A proline, with its ring exposed at the start of a helix, was the most distinctive residue of the site chosen on the target, a 50S ribosomal protein L7ae-like protein from Paenibacillaceae. The rest of that helix, the loop leading into it and nearby strands completed the surface, which was met by a minibinder of 94 residues.

Target sequence: MTTNDYGLQAGNVKIGTKQTIKTVEQGDAAEVFVAQDADPRTVARVIQLCEQLGVKLTYVDTMRNLGKACGIEVGAAMAAIIRE

Starting binder sequence: SEDEQLLKGLLRMPLDLFKSIEYVKKWIREVREVARKSIKGLRIFIRMARRKLRRLRKDRSKKHKEAKRFLRKELRKAIREARRELRERRRRSQ

The predicted pose of the binder on its target:
Amino acid sequence: MTTNDYGLQAGNVKIGTKQTIKTVEQGDAAEVFVAQDADPRTVARVIQLCEQLGVKLTYVDTMRNLGKACGIEVGAAMAAIIRE
Amino acid sequence: SEDEQLLKGLLRMPLDLFKSIEYVKKWIREVREVARKSIKGLRIFIRMARRKLRRLRKDRSKKHKEAKRFLRKELRKAIREARRELRERRRRSQ
Repeated sequence: MTTNDYGLQAGNVKIGTKQTIKTVEQGDAAEVFVAQDADPRTVARVIQLCEQLGVKLTYVDTMRNLGKACGIEVGAAMAAIIRE
Repeated sequence: SEDEQLLKGLLRMPLDLFKSIEYVKKWIREVREVARKSIKGLRIFIRMARRKLRRLRKDRSKKHKEAKRFLRKELRKAIREARRELRERRRRSQ
């Protein structure tokens, strides 16, 4: 249901706050995913950056589901799909 | 500035993220903390929080009614407090 629904595959994704923000700032992000149950302070900056730079934002219901979609055993607050 | 970016990001969060009272409490605490760091932060907060209240009043979604009602109550209280603090700081600068 939620796995692969977002197109998050190994090799085309950056996972976690630092890597996601870096990818967005470099203009390399095609789409950013943010978990709806993540701490507000954790995700606020990437939300603002995506708004400023016009990057597509998609909200995922939980950090657990986002982590699963990214193929990792832990939850993820955010992730980015890399432009080709 | 970094604080302005954080504040704007917090205030741009869509209403659908406010699913529980506990989340709203965490969110409002962060917003108030950042906004109070400066006069400019207070001004940004008041402007964007009023916009969020307007969207909340026009929201026709039936989801998360309790959390959204709590959010509306907390936003109104926080705006009133921010306006009072801004007025006090401006008075001292005259």

In the starting complex, the binder's first helix lay along the target helix, its connecting loop reached target Gln36 and Tyr59, and its second helix covered the proline, Pro40. All structures and effects on binding described here were computed by structure prediction, and none was measured in a laboratory.

The first step combined Lys8Tyr and Lys19Leu in the binder, and the variant came out behind the starting design in the prediction. Lys8, in the first helix, had rested against target Gln48, which the tyrosine only grazed, and binder Arg12 lost its hydrogen bond to the same glutamine. In the loop, Leu19 stayed against target Gln36 but could not replace the lysine's hydrogen bond. The lost polar contacts may explain the result, although neither mutation could be blamed alone.

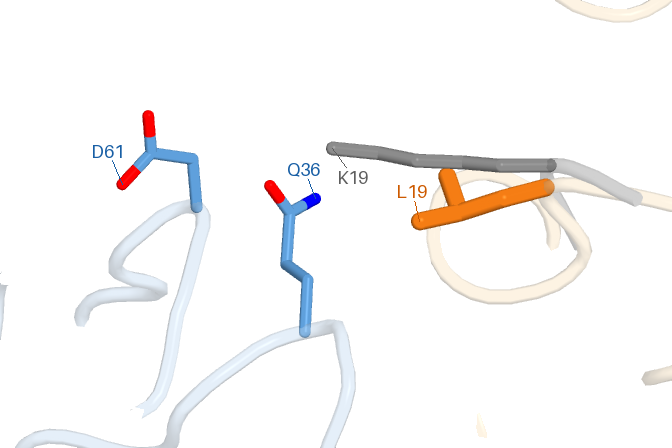
Lys19Leu is shown near target Gln36 and Asp61, with the old side chain in gray, the new one in orange and target residues in blue. The close-ups each come from a single predicted structure, whose polar contacts are dashed; the description keeps to bonds found in a majority of the models.

With Arg12Ser, in the first helix, predicted binding was weaker. The arginine had hydrogen bonded to target Gln48 and formed a salt bridge with Glu51, whereas serine scarcely reached Glu51. Binder Lys8 also came away from Gln48. Length and positive charge probably both helped at this end of the target helix.

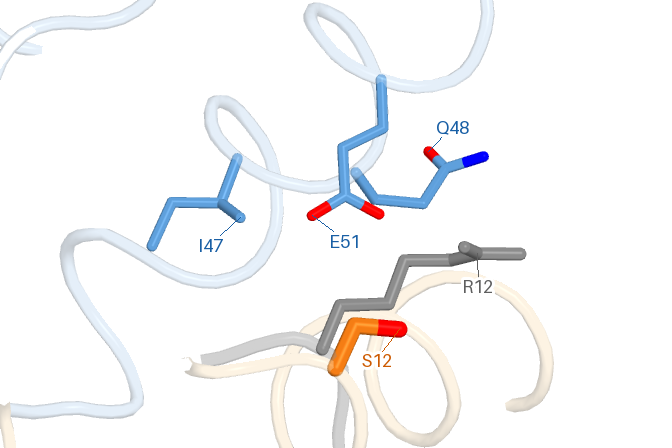
Arg12Ser is shown with target Ile47, Gln48 and Glu51.

Lys26Asp reversed a charge in the second helix and underperformed in silico. Lys26 had paired with target Asp39 and leaned on Pro40, but the aspartate held no lasting contact, and binder Leu6 lost its packing against target Arg41. A short acidic side chain was plausibly repelled by Asp39 while offering little surface to the proline.

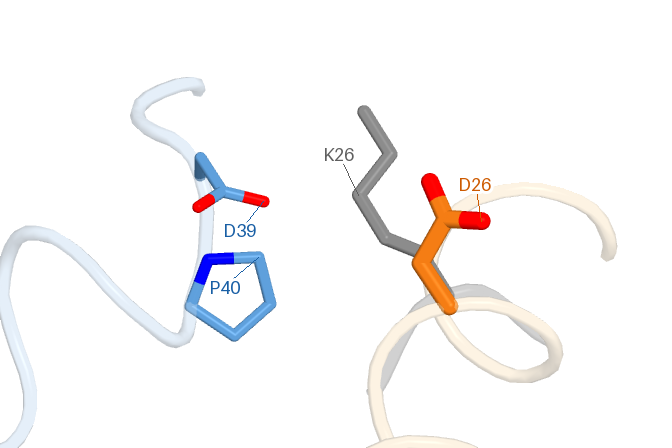
Lys26Asp is shown beside target Asp39 and Pro40.

At the adjacent position, Trp27Leu sent computed binding down sharply. The tryptophan had lain against target Pro40, and with leucine the binder could no longer be placed reliably on the target. Aromatic faces pack well on proline rings, so the broad indole may have been an anchor that a smaller aliphatic group could not replace. The starting design remained the running best.

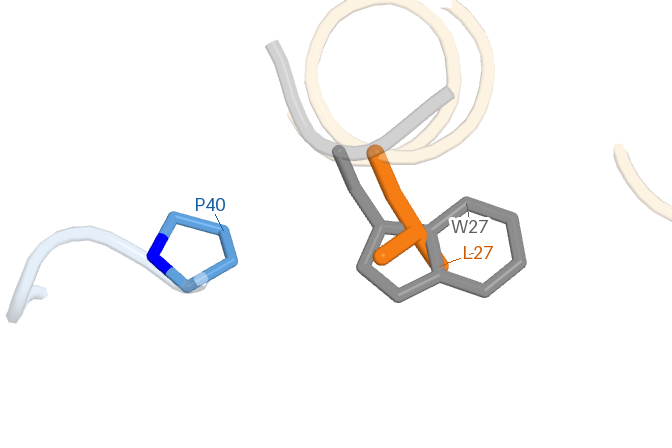
Trp27Leu is shown with target Pro40.

Glu30Tyr, further along the second helix, came out ahead in the prediction. The glutamate had formed a salt bridge with target Arg41 but also sat close to the like charge of Asp39. Tyrosine gave up the bridge and kept the packing against Arg41. Relief of repulsion, with a ring to lie along the arginine, apparently outweighed the lost ion pair, and the mutation was carried forward.

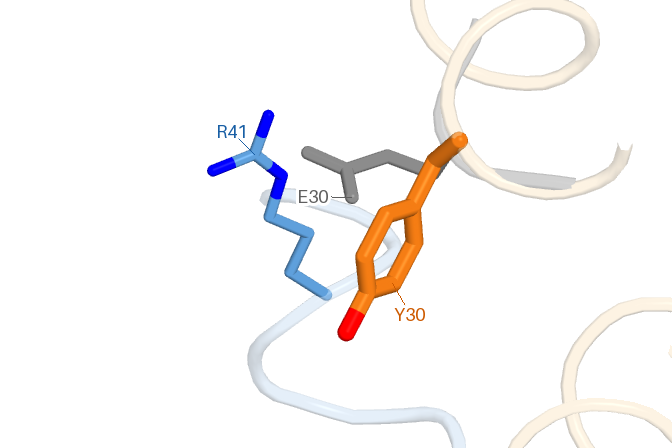
Glu30Tyr is shown next to target Arg41.

Leu6Asp and Leu17His were then introduced together, and computed binding went up. In the running best, Leu6 of the first helix had only brushed target Arg41, Ala44 and Arg45, whereas aspartate formed a salt bridge with Arg45. In the loop, histidine lay against target Gln36 and Tyr59 as leucine had. Binder Glu2 also settled against Arg45, while binder Met13 left Ala44. The new ion pair was an attractive explanation, but the contributions were not separated. Both mutations entered the running best.

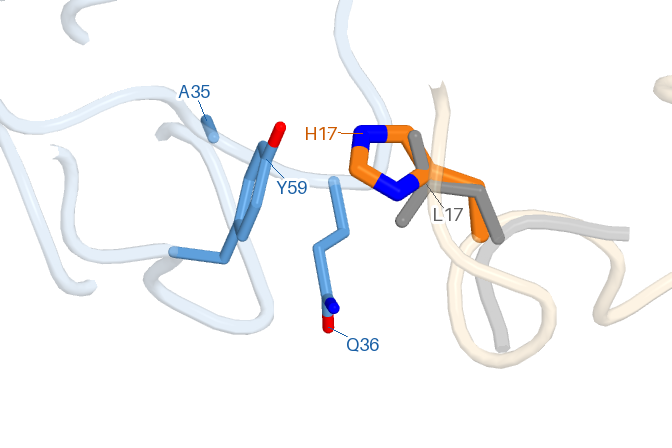
Leu17His is shown among target Ala35, Gln36 and Tyr59.

Glu2Asp left predicted binding about the same and was not kept. At the start of the first helix, either acid lay against target Arg45 and formed a salt bridge with it, so shortening the side chain by a methylene group seemed to matter little.

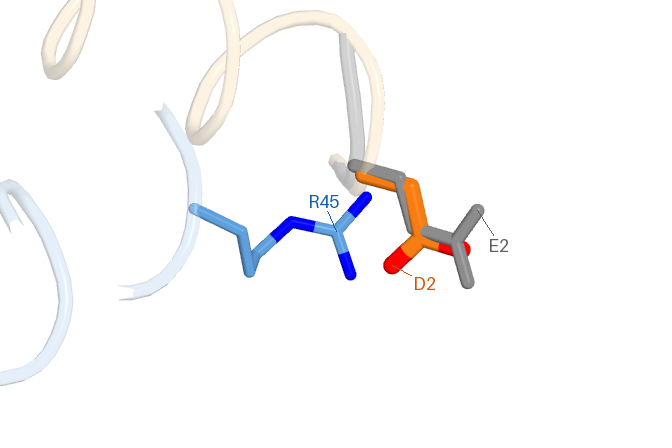
Glu2Asp is shown with target Arg45.

His17Ala fell far behind the running best in the prediction. Where the histidine ring had rested on target Gln36 and Tyr59, alanine made only glancing contact with Gln36. Binder Met13 lost its contact with target Ile47, and binder Tyr23 gained a hydrogen bond to the backbone of target Ala38. The size of the loss suggested that the loop needed a bulky side chain to cover this patch.

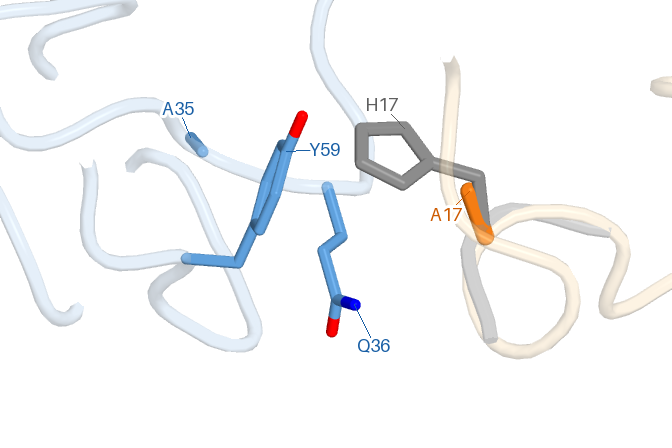
His17Ala is shown with target Ala35, Gln36 and Tyr59.

At the same position, His17Phe outperformed the running best in silico and was carried forward. Phenylalanine kept the contacts with target Gln36 and Tyr59 and extended them to Ala35, although binder Lys19 lost its hydrogen bond to Gln36. The changes at binder Met13 and Tyr23 seen with alanine recurred, so they could not account for the opposite outcomes. The likelier cause was a larger, more hydrophobic ring fitting more fully against the target strands.

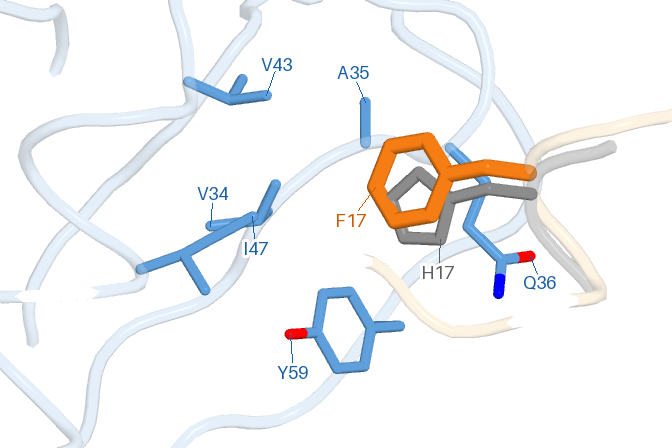
His17Phe is shown with target Val34, Ala35, Gln36, Val43, Ile47 and Tyr59.

The next step paired Gly9Gln with Lys26Leu, and predicted binding was much weaker. Gly9, in the first helix, had barely met the target, while glutamine pressed against target Ala44, Arg45 and Gln48. Leu26 stayed on target Pro40 without the salt bridge to Asp39. Binder Met13 and Phe17 gained nonpolar contacts, but binder Glu2 lost its packing on Arg45, Asp6 its salt bridge to that arginine, and Gln5 its packing on Gln48. The glutamine may have wedged the first helix out of position, though its effect could not be separated from that of Leu26.

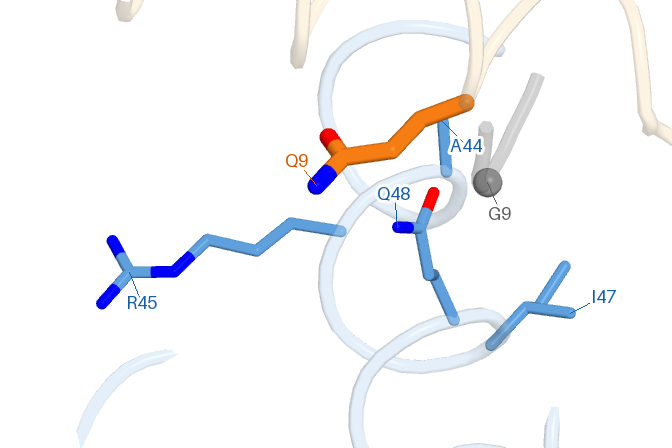
Gly9Gln is shown facing target Ala44, Arg45, Ile47 and Gln48.

With Tyr23Thr, in the second helix, computed binding went down steeply. Tyrosine had both covered target Pro40 and hydrogen bonded to the backbone of Ala38, whereas threonine made no persistent contact. Binder Lys26 also slipped off Pro40, and a new hydrogen bond from binder Lys19 to the backbone of target Asp61 did not compensate. Threonine retained a hydroxyl but presumably lacked the ring and the reach that made it useful.

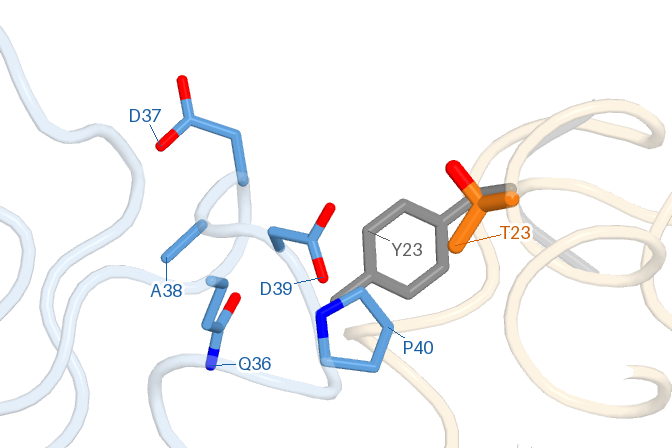
Tyr23Thr is shown alongside target residues Gln36 to Pro40.

Arg29His came out about level in the prediction and was not adopted. Neither side chain at this position in the second helix engaged the target consistently, which fitted the lack of an effect.

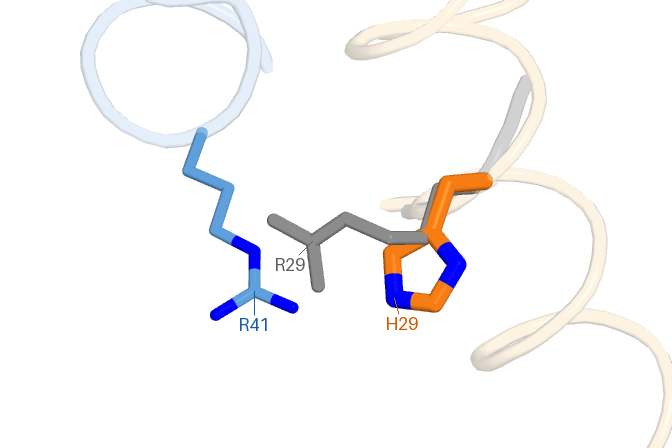
Arg29His is shown with target Arg41.

Leu10Lys, in the first helix, underperformed by a wide margin in silico. The leucine had sat against target Pro40 and Ala44, and the lysine variant yielded no dependable bound arrangement. Its contacts therefore could not be read, but the cost of burying a charge against these nonpolar side chains was a reasonable explanation.

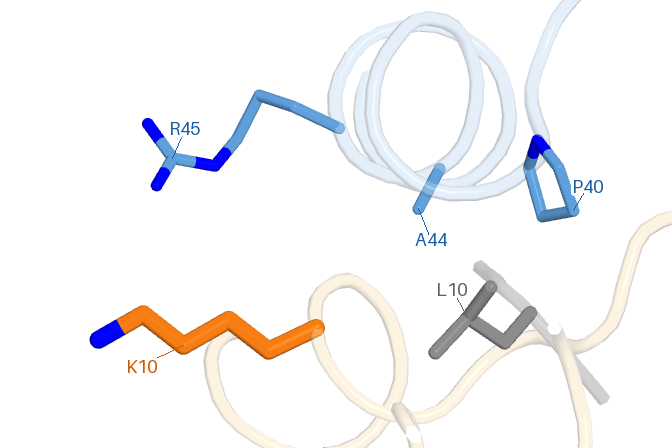
Leu10Lys is shown near target Pro40, Ala44 and Arg45, with the variant laid onto the earlier design's pose.

Leu10Val made little difference to computed binding, and leucine was retained. The shorter valine only skimmed target Pro40 and Ala44. Binder Lys19 regained its hydrogen bond to target Gln36, while binder Lys26 lost its salt bridge to target Asp39. Taken with the lysine result, this suggested that nonpolar character mattered more at position 10 than an exact fit.

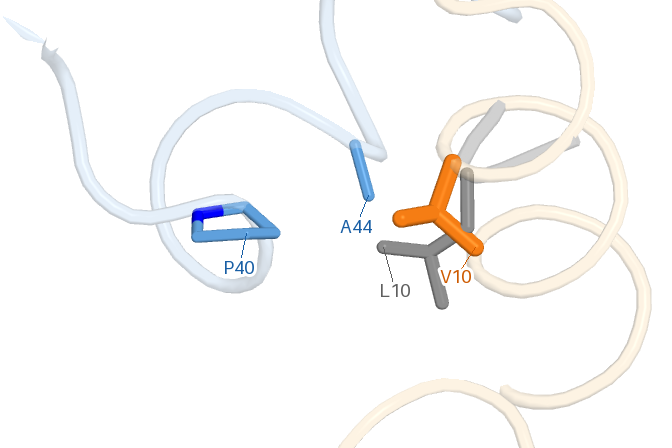
Leu10Val is shown with target Pro40 and Ala44.

Predicted binding was essentially unchanged by Arg29Asp, and the running best stood. Like arginine and histidine before it, aspartate found no stable partner on the target. Tolerance of a full charge reversal implied that this position lay outside the working interface.

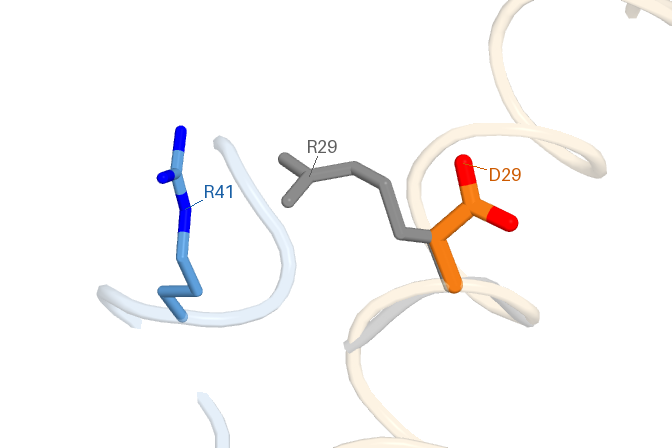
Arg29Asp is shown with target Arg41.

Lys26Arg performed on a par with the running best in silico and was not kept. The arginine made only fleeting contact with target Asp39, in place of the lysine's salt bridge and its packing on Pro40. The contacts alone did not explain why this cost so little. Since aspartate had been unfavorable here, avoiding a negative charge may have mattered more than holding a particular ion pair.

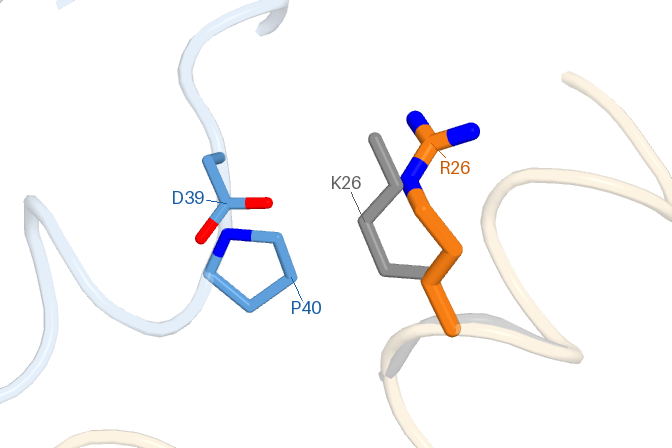
Lys26Arg is shown beside target Asp39 and Pro40.

With Glu2Tyr, computed binding held roughly steady, and the glutamate stayed. Tyrosine still lay against target Arg45 but formed no salt bridge. That bridge appeared dispensable, perhaps because binder Asp6 already supplied an acidic partner for the same arginine.

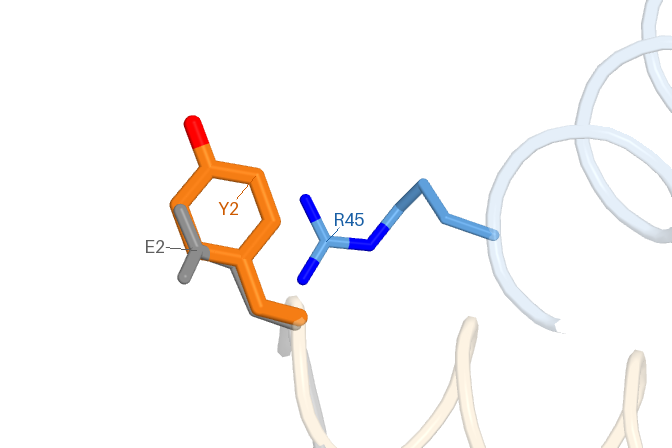
Glu2Tyr is shown next to target Arg45.

The best design overall was therefore the one obtained with His17Phe. It differed from the start by Leu6Asp, Leu17Phe and Glu30Tyr, its predicted binding was far stronger, and its interface was modelled with confidence.

Final binder sequence: SEDEQDLKGLLRMPLDFFKSIEYVKKWIRYVREVARKSIKGLRIFIRMARRKLRRLRKDRSKKHKEAKRFLRKELRKAIREARRELRERRRRSQ

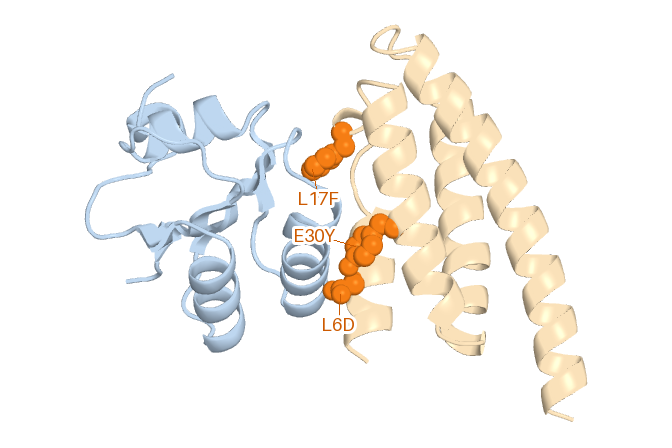
The whole final complex is shown with the target in pale blue, the binder in pale orange and the side chains that differ from the start as orange spheres.

Taken together, the predictions favored a binder that enclosed target Pro40 in aromatic and nonpolar side chains. These were Trp27, Tyr23 with its hydrogen bond to the target Ala38 backbone, and an aliphatic residue at position 10, where leucine and valine served about equally. A second patch, formed by target Ala35, Gln36 and Tyr59, called for bulk at binder position 17, with phenylalanine preferred to histidine. Beside target Arg41 and Asp39, tyrosine was preferred to glutamate at binder position 30.

Around this core, the predictions favored complementary charge: binder Arg12 toward target Gln48 and Glu51, lysine or arginine at binder position 26 near target Asp39, and possibly binder Asp6 toward target Arg45, although that mutation was only tested in a pair. Binder positions 2 and 29 accepted every replacement tried. The changes to avoid were shrinking the rings at binder positions 17, 23 and 27, shortening Arg12 to serine, putting a positive charge at position 10 and placing an acid near target Asp39. On the less certain evidence of paired mutations, the predictions also favored keeping the lysines at binder positions 8 and 19 and leaving position 9 small.